Researcher: An exposed strand offers backbone hydrogen bonds that water already satisfies, and here it lies among greasy isoleucines and charged arginines. A binder has to suit all of these at once. The target is a PARP-type domain-containing protein from Corallococcus, and the design is a 68-residue minibinder.

Target sequence: MAIIIKGITRCRICGSGDLSLPYIGTSGMAFPKGDELHPYCDALLHLDCLARWPHRERFSRGYFDRRRDDPDRSNGVLLAERRTWLLRCGPASPDAEPYFAEVLLIDWPMRLYSRWAQWDDYVAQGYGQRLSGEALMAAGQVMSEVRQVAPTLEVLGALRQQALTQPSPGGSER

Starting binder: NDVNLRVLRERRDADGNLLLRLRNELASEGSSSPLVRKGYIDVDVEVVPEGMTLEEIKERVAEILRAV

Modelled complex:
Amino acid sequence: MAIIIKGITRCRICGSGDLSLPYIGTSGMAFPKGDELHPYCDALLHLDCLARWPHRERFSRGYFDRRRDDPDRSNGVLLAERRTWLLRCGPASPDAEPYFAEVLLIDWPMRLYSRWAQWDDYVAQGYGQRLSGEALMAAGQVMSEVRQVAPTLEVLGALRQQALTQPSPGGSER
Amino acid sequence: NDVNLRVLRERRDADGNLLLRLRNELASEGSSSPLVRKGYIDVDVEVVPEGMTLEEIKERVAEILRAV
């Protein structure tokens, strides 16, 4: 769990504590102790540092795979999945009102998060509020694809209803 | 060496991150513990949403402050 304390927490890549620069927080054990990337799993990372970081793609893929393969940690239901992104919403319970949607990117270790009611504005432009540079461009490319699948809150809700009532795909077990 | 955190303010930002202002009650009372001497009386905290309870968050913040 990324806990960022103003004046204390520093970017794990550059060591700067300047929170006026765009940043993200990471969480979860995508890389075990002993891996050189382990220190970045619960960390503050500046977006410019990520853009220049030689390990970004390896880190981002491991981070994405960890969250994709353990959906119960997010308490979400999968709405759509592509090679480079996935869309989920939560909570997964059919008895609960949905309260968030999120998009994960394979190439950037960031979680694009929207409150449910804000989806129309979020998917159109709100996703970029705290992003900049290459991260913003990458998010924009992904969100253009997400808008094709879920352009409005009404469509997002229909996808959720389908996902909550879908039987397991054939060939899956158990 | 004790850190005793009280929530002064709690809100969520547009990205769903939990924003807290916490007061270290021992620091505000002038305790001589080493943690208080580091000057962290009130702290602003941002938490990426991952299902932690407020008490778990406070314990993690206290752990970080003890290590500073």
């Amino acid at each position: 769990m990324a806990i960022i304390i103003k004046g204390i927490t520093r970017c794990r890549i550059c060591g700067s504590g300047d929170l006026s620069l765009p940043y993200i927080g990471t969480s979860g054990m995508a890389f075990p102790k002993g891996d050189e990337l382990h220190p970045y799993c619960d960390a503050l990372l500046h977006l410019d540092c990520l853009a220049r970081w030689p390990h970004r793609e390896r880190f981002s893929r491991g981070y994405f795979d960890r969250r994709r393969d353990d959906p119960d940690r997010s308490n979400g239901v999968l709405l759509a999945e592509r090679r480079t992104w996935l869309l989920r919403c939560g909570p997964a319970s059919p008895d609960a009102e949905p309260y968030f949607a999120e998009v994960l990117l394979i190439d950037w270790p960031m979680r694009l998060y929207s409150r449910w009611a804000q989806w129309d504005d979020y998917v159109a432009q709100g996703y970029g509020q705290r992003l900049s540079g290459e991260a913003l461009m990458a998010a924009g490319q992904v969100m253009s694809e997400v808008r094709q699948v879920a352009p409005t809150l009404e469509v997002l809700g229909a996808l959720r209803q389908q996902a909550l009532t879908q039987p397991s795909p054939g060939g899956s077990e158990r | 060496n004790d850190v005793n955190l009280r929530v002064l303010r709690e809100r969520r930002d547009a990205d769903g991150n939990l924003l807290l202002r916490l007061r270290n009650e021992l620091a505000s009372e002038g305790s001589s513990s080493p943690l208080v001497r580091k000057g962290y009386i009130d702290v602003d905290v941002e938490v990426v949403p991952e299902g932690m309870t407020l008490e778990e968050i406070k314990e993690r913040v206290a752990e970080i402050l003890r290590a500073v």

How do they meet?

Modeller: The binder's third strand and the following loop pair with the target's N-terminal stretch, while its second helix covers target Ile3 and Ile5. All structures and outcomes here are computed, and none is confirmed by experiment. Each round makes substitutions in the best binder so far, the parent, and is judged against it.

Researcher: D15L replaces a loop aspartate that forms a salt bridge with target Arg130. Does it improve on the parent?

Modeller: No, predicted binding declines sharply. The variant has no reliable placement on the target, so its contacts are unknown. Leucine cannot pair with arginine's charge, which may explain the loss.

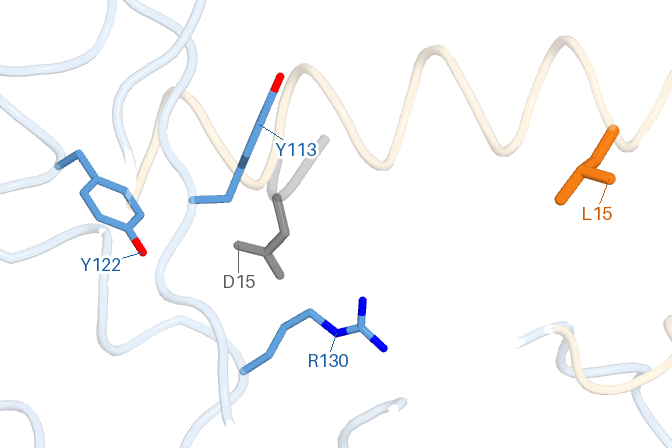
D15L overlaid on the parent's pose, with the old side chain gray, the new one orange, and target Tyr113, Tyr122 and Arg130 blue. The close-ups each come from a single predicted structure, whose polar contacts are dashed; the text follows the consensus of the predictions, so the two can differ.

Researcher: V36A and Y40L come together. Binder Val36, in the first helix, has no lasting target contact, while Tyr40, on the third strand, rests against target Ile8. Should this variant bind worse?

Modeller: No, it is expected to bind about as well, and the parent stays. Ala36 also lacks a partner, and Leu40 still meets target Ile8, suggesting that this contact needs no aromatic ring.

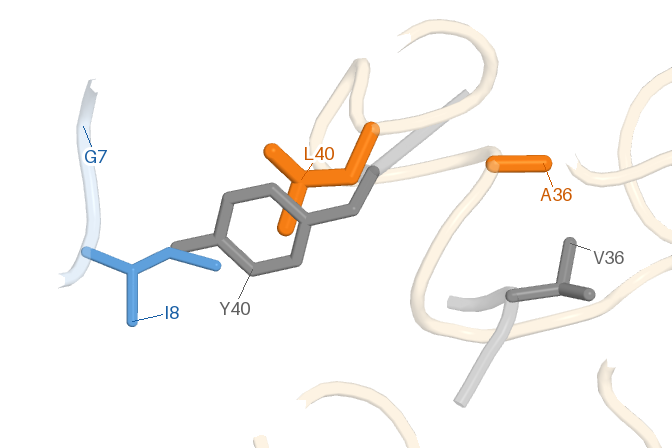
Y40L and V36A, with target Gly7 and Ile8.

Researcher: Describe the change in affinity from D15W, at the aspartate that pairs with target Arg130.

Modeller: Predicted affinity falls steeply, and no dependable binding arrangement emerges. Tryptophan and leucine differ greatly in shape but both lack the negative charge, so the missing salt bridge is a plausible common cause.

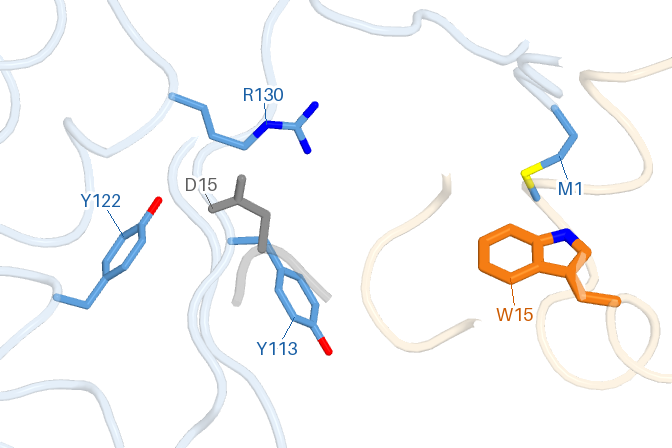
D15W overlaid on the parent's pose, with target Met1, Tyr113, Tyr122 and Arg130.

Researcher: Take D13E with L65E. Binder Asp13, on the first strand, also pairs with target Arg130, and Leu65, in the second helix, grazes target Ile8. Which binds more tightly, variant or parent?

Modeller: The parent, by a wide predicted margin, and the variant's position is uncertain. The longer acid might misalign the salt bridge, or Glu65 might put charge in a greasy spot. This round cannot separate the two.

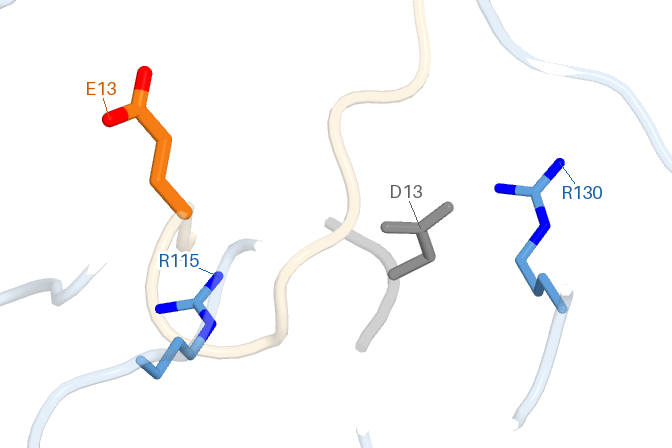
D13E overlaid on the parent's pose, with target Arg115 and Arg130.

Researcher: On the third strand, Val45 brushes target Ile3, Ile4 and Ile5. Binder Glu46 pairs backbones with target Ile4, hydrogen-bonds to Tyr23, packs against both and forms a salt bridge with Arg130. I only have budget for improvements. Does V45W with E46V qualify?

Modeller: It doesn't; predicted binding drops heavily, leaving no trustworthy pose. Valine cannot make glutamate's polar side-chain contacts, and tryptophan may crowd the paired strands. Either could be responsible.

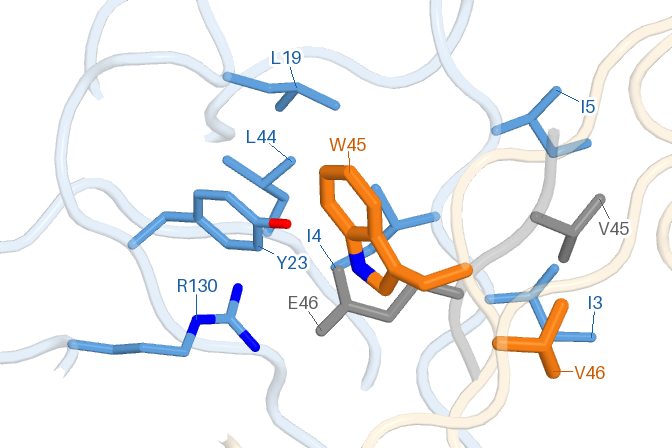
E46V and V45W overlaid on the parent's pose, with target residues including Ile3, Ile4, Ile5, Tyr23 and Arg130.

Researcher: V68L enlarges the binder's C-terminal residue, which lies against target Ile8. Does binding improve?

Modeller: No, modelled binding is on a par, so valine stays. Leucine reaches the same target isoleucine, and its extra carbon apparently adds little.

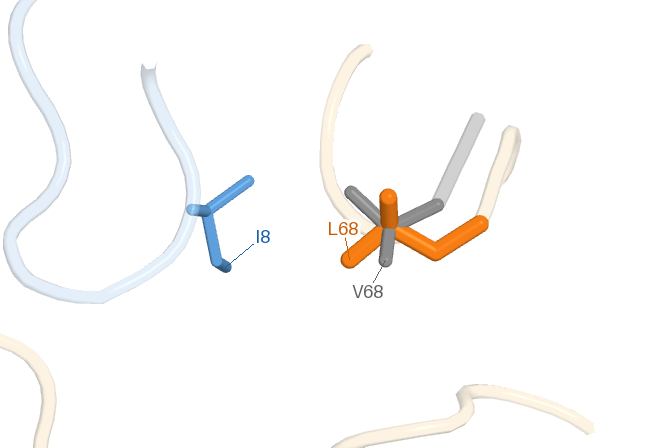
V68L beside target Ile8.

Researcher: V43I and V47S alter the third strand, where Val43 contacts target Ile5 and Val47 contacts target Met1. Should binding be worse?

Modeller: Yes, it is predicted to be far worse. The binder shifts, Ile43 only skims target Ile4 and Ile5, and Ser47 has no stable partner. Binder Glu46 loses target Tyr23, and Val48 loses its backbone bond to target Ala2. The valines may help seat the strand, though their separate roles are unresolved.

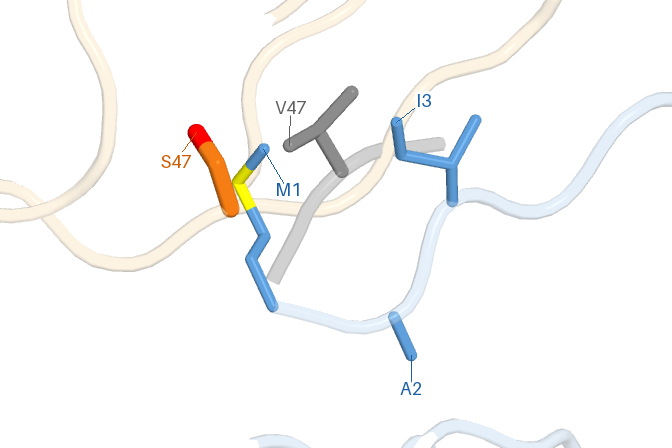
V47S, with target Met1, Ala2 and Ile3.

Researcher: What happens to affinity with E46W and E50H? Binder Glu46 engages target Ile4, Tyr23 and Arg130, and Glu50, in the following loop, leans on target Met1.

Modeller: Predicted affinity falls. His50 still touches target Met1. Trp46 keeps the backbone bond and lies against target Ile4 and Lys6, but gives up Tyr23 and Arg130. Its bulk probably cannot replace those polar contacts, although His50 may contribute too.

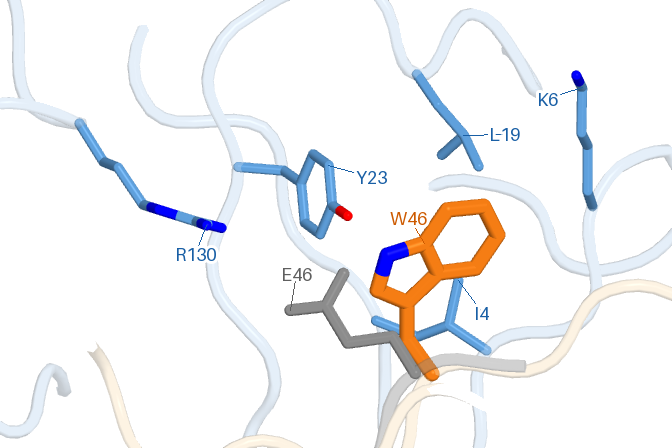
E46W, with target Ile4, Lys6, Leu19, Tyr23 and Arg130.

Researcher: L19V changes a second-strand residue with no persistent target contact, and E50D shortens the glutamate lying on target Met1. Does this pair or the parent bind more tightly?

Modeller: The variant does in the prediction, and it becomes the parent. Val19 remains without a target partner, while Asp50 now touches target Ser27 and hydrogen-bonds to it. A carboxylate suits that hydroxyl and may explain the gain, but an indirect effect of Val19 remains possible.

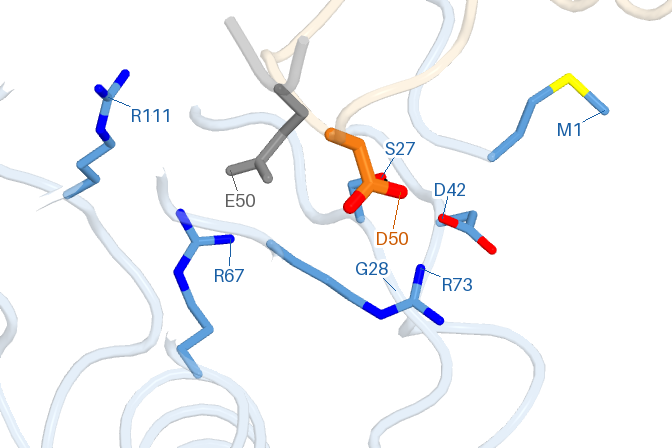
E50D, with target residues including Met1, Ser27, Arg67 and Arg111.

Researcher: Binder Val48, just past the third strand, bonds to the backbone of target Ala2 and nestles against Ala2 and Gly25. Does V48P earn a place in the budget?

Modeller: It doesn't; computed binding goes far down, with no credible docked arrangement. Proline has no amide hydrogen and restricts the backbone, so it probably disrupts the pairing.

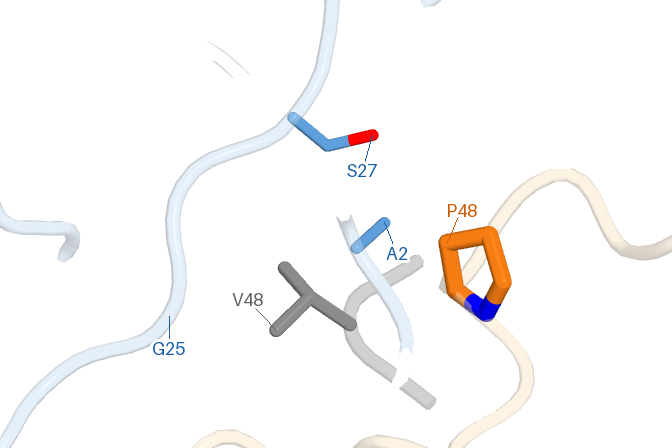
V48P overlaid on the parent's pose, with target Ala2, Gly25 and Ser27.

Researcher: A14L comes with D44H. Binder Ala14, in a loop, lightly touches target Tyr113 and Arg115, and Asp44, on the third strand, packs and pairs backbones with target Lys6. Is binding improved?

Modeller: No, predicted binding is comparable, and neither is kept. Leu14 grazes target Tyr113 and Gln129. The strand slides, so His44 pairs with target Ile4 in place of binder Glu46, and binder Asp42 takes target Lys6. Binder Tyr40 and Val45 lose their packing, while Leu35 gains target Gly7 and Ile8. These exchanges seem to cancel.

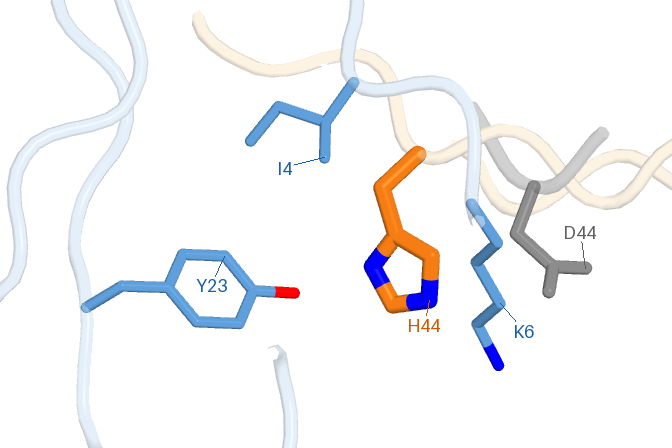
D44H, with the parent overlaid on the new pose beside target Ile4, Lys6 and Tyr23.

Researcher: Y40R puts a charge where tyrosine meets target Ile8. Should it bind worse than the parent?

Modeller: No, about the same is expected, and the parent stands. Arg40 finds no consistent partner, and binder Asp50 loses its packing against target Ser27. Together with the earlier leucine, this suggests position 40 contributes little.

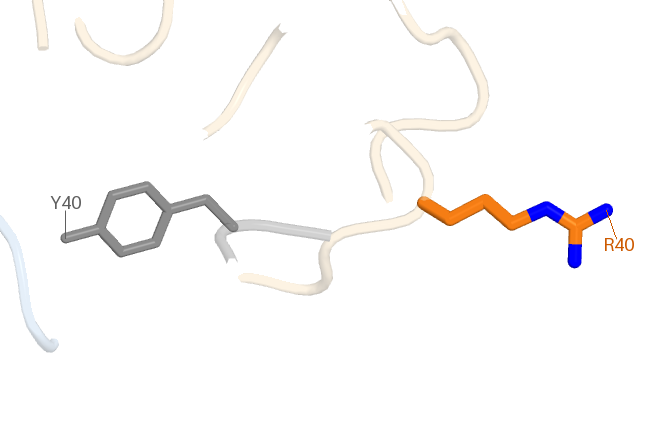
Y40R, with the parent overlaid on the new pose and no target residue near enough to draw.

Researcher: Describe the effect of E46F with V48L. In this parent, Glu46 bonds to target Tyr23 and the Ile4 backbone, while Val48 sits against target Ala2 and Gly25.

Modeller: Predicted affinity falls. Both backbone bonds survive and Leu48 keeps valine's partners, but Phe46 loses target Tyr23. Binder Pro49 gains target Arg111 and Tyr113, and binder Arg60 pairs with target Asp42, while binder Val45 and Asp50 lose packing. The missing tyrosine bond is one possible cause among several.

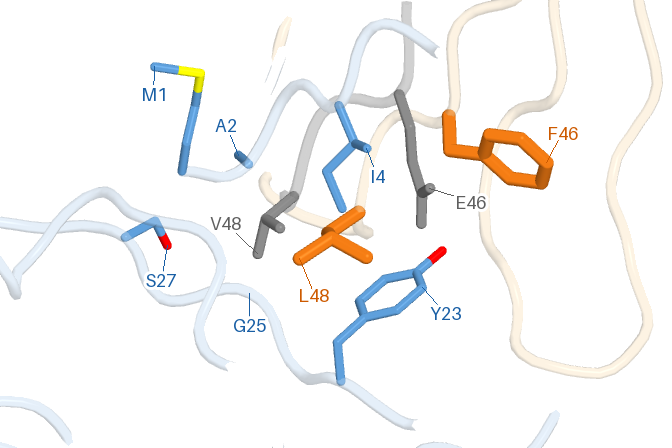
V48L and E46F, with target residues including Ala2, Ile4, Tyr23 and Gly25.

Researcher: D44E lengthens the residue paired with target Lys6, and P49E replaces a loop proline that just reaches target Arg111. Which is tighter, this double variant or the parent?

Modeller: The variant is predicted to be tighter, and both substitutions carry forward. Glu44 retains only the backbone bond to target Lys6. Glu49 lies against target Ser27 and Arg111 and forms a salt bridge with Arg67, while binder Asp50 lets go of that serine. An acid plausibly suits this basic patch, though neither substitution is tested alone.

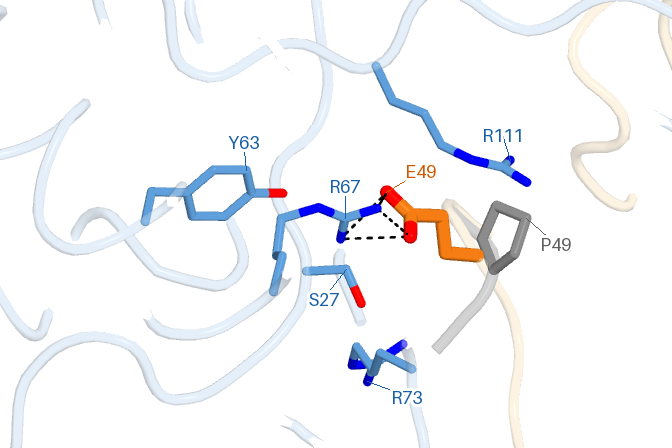
P49E, with target Ser27, Tyr63, Arg67, Arg73 and Arg111.

Researcher: Binder Glu46 now packs and pairs with target Ile4 and hydrogen-bonds to Tyr23. Does E46F alone qualify as an improvement?

Modeller: It doesn't; modelled binding goes down sharply. Phe46 holds only the backbone bond. Binder Val48 loses target Gly25 and Glu49 loses target Ser27, although Arg60 gains a salt bridge with target Asp42. Phenylalanine cannot replace a carboxylate's bond to the tyrosine hydroxyl, a likely weakness of valine and tryptophan here too.

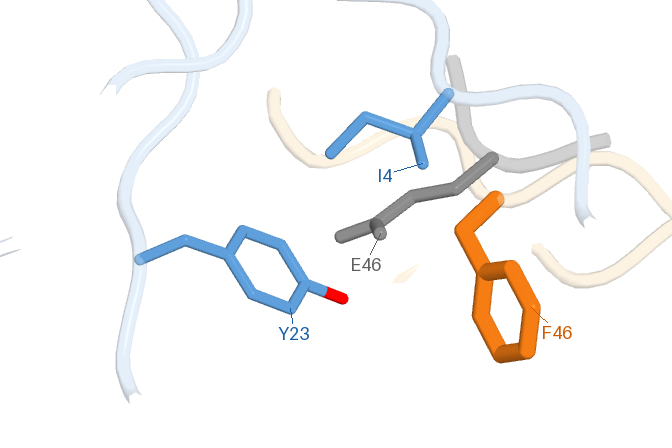
E46F, with target Ile4 and Tyr23.

Researcher: And V48L alone, at the valine touching target Ala2 and Gly25? Does that improve binding?

Modeller: No, predicted binding declines greatly. Leu48 keeps its hold on target Ala2 but trades Gly25 for Ile4, and binder Glu49 loses target Ser27. New contacts from binder Ile57, Arg60 and Val61 to target Ile3, Asp42 and Ile5, respectively, do not compensate. Both Leu48 variants lose loop packing against target Ser27, so the longer side chain may displace the loop.

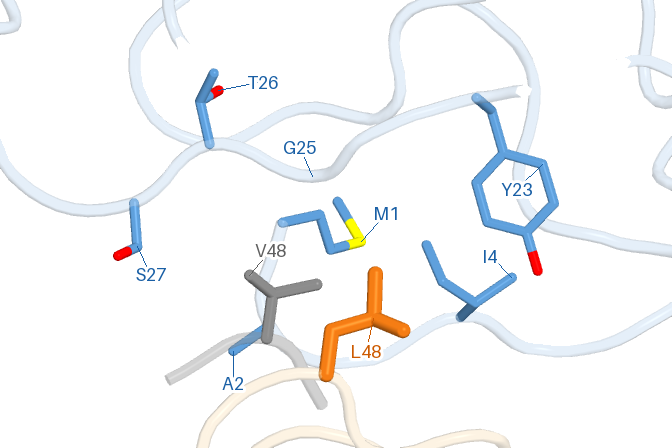
V48L, with target residues including Ala2, Ile4, Gly25 and Ser27.

Researcher: G51R replaces a loop glycine in faint contact with target Met1. Should it bind worse?

Modeller: No, it is expected to bind better, and it becomes the parent. Arg51 lies against target Arg73 despite their like charges, and binder Leu35 replaces Tyr40 on target Ile8. Arginines can stack, and nearby acids might soften the repulsion, but the contacts do not clearly explain the gain.

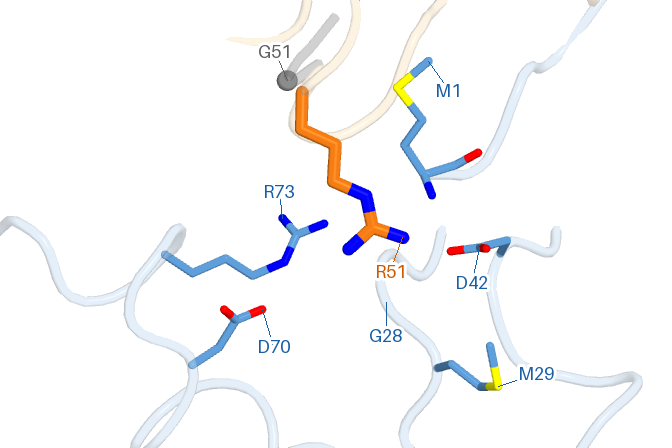
G51R, with target residues including Met1, Met29, Asp70 and Arg73.

Researcher: How does affinity change with L35E, at the first-helix leucine now touching target Ile8?

Modeller: Predicted affinity holds steady, and the parent is retained. Glu35 has no sustained target contact, and binder Val43 comes off target Ile5. Those contacts appear dispensable in this setting.

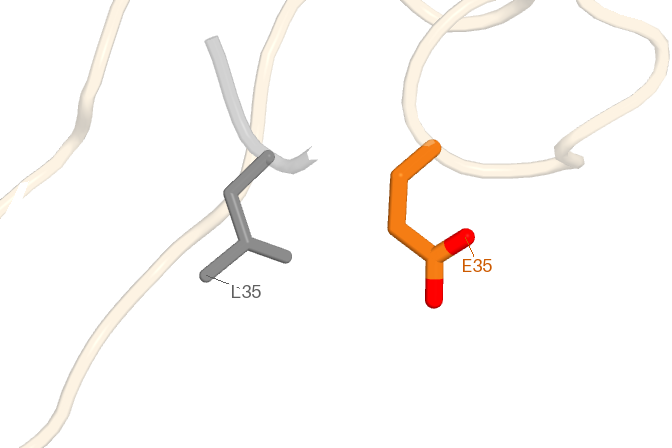
L35E, with the parent overlaid on the new pose and no target residue within drawing range.

Researcher: Which design is best overall?

Modeller: The one carrying L19V, D44E, P49E, E50D and G51R. It is predicted to bind far better than the starting design, with a confidently modelled interface.

Its sequence: NDVNLRVLRERRDADGNLVLRLRNELASEGSSSPLVRKGYIDVEVEVVEDRMTLEEIKERVAEILRAV

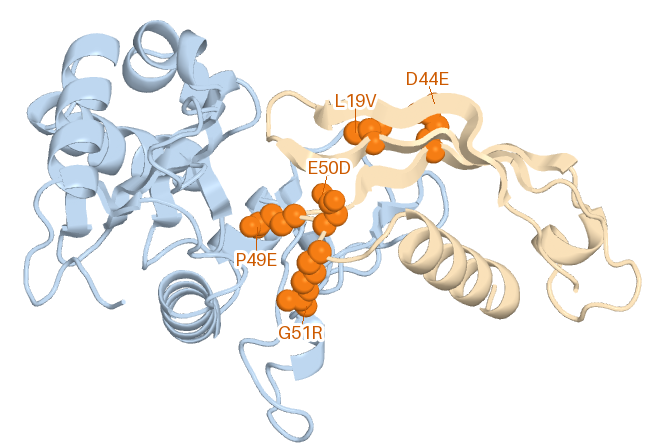
The final complex, with the target pale blue, the binder pale orange and side chains that differ from the start as orange spheres.

Researcher: What does this target want from a binder?

Modeller: The predictions favor backbone pairing from binder positions 44, 46 and 48 to target Lys6, Ile4 and Ala2. They prefer glutamate at 46, reaching target Tyr23, and compact valine at 48. Around these, binder Val43, Val45, Val47, Met52, Ile57 and Ile64 give nonpolar cover to target Met1, Ile3 and Ile5.

In the loop, the favored design pairs Glu49 with target Arg67 and Arg73 and sets Arg51 against the latter. Of the retained substitutions, only G51R shows its benefit alone. Binder positions 35, 40 and 68, around target Ile8, tolerate the replacements tried without gaining from them.

The predictions argue against hydrophobic replacements for binder Asp15 or Glu46, and against proline or leucine at 48. They also disfavor D13E with L65E, V45W with E46V, and V43I with V47S, although the blame within each pair is unresolved.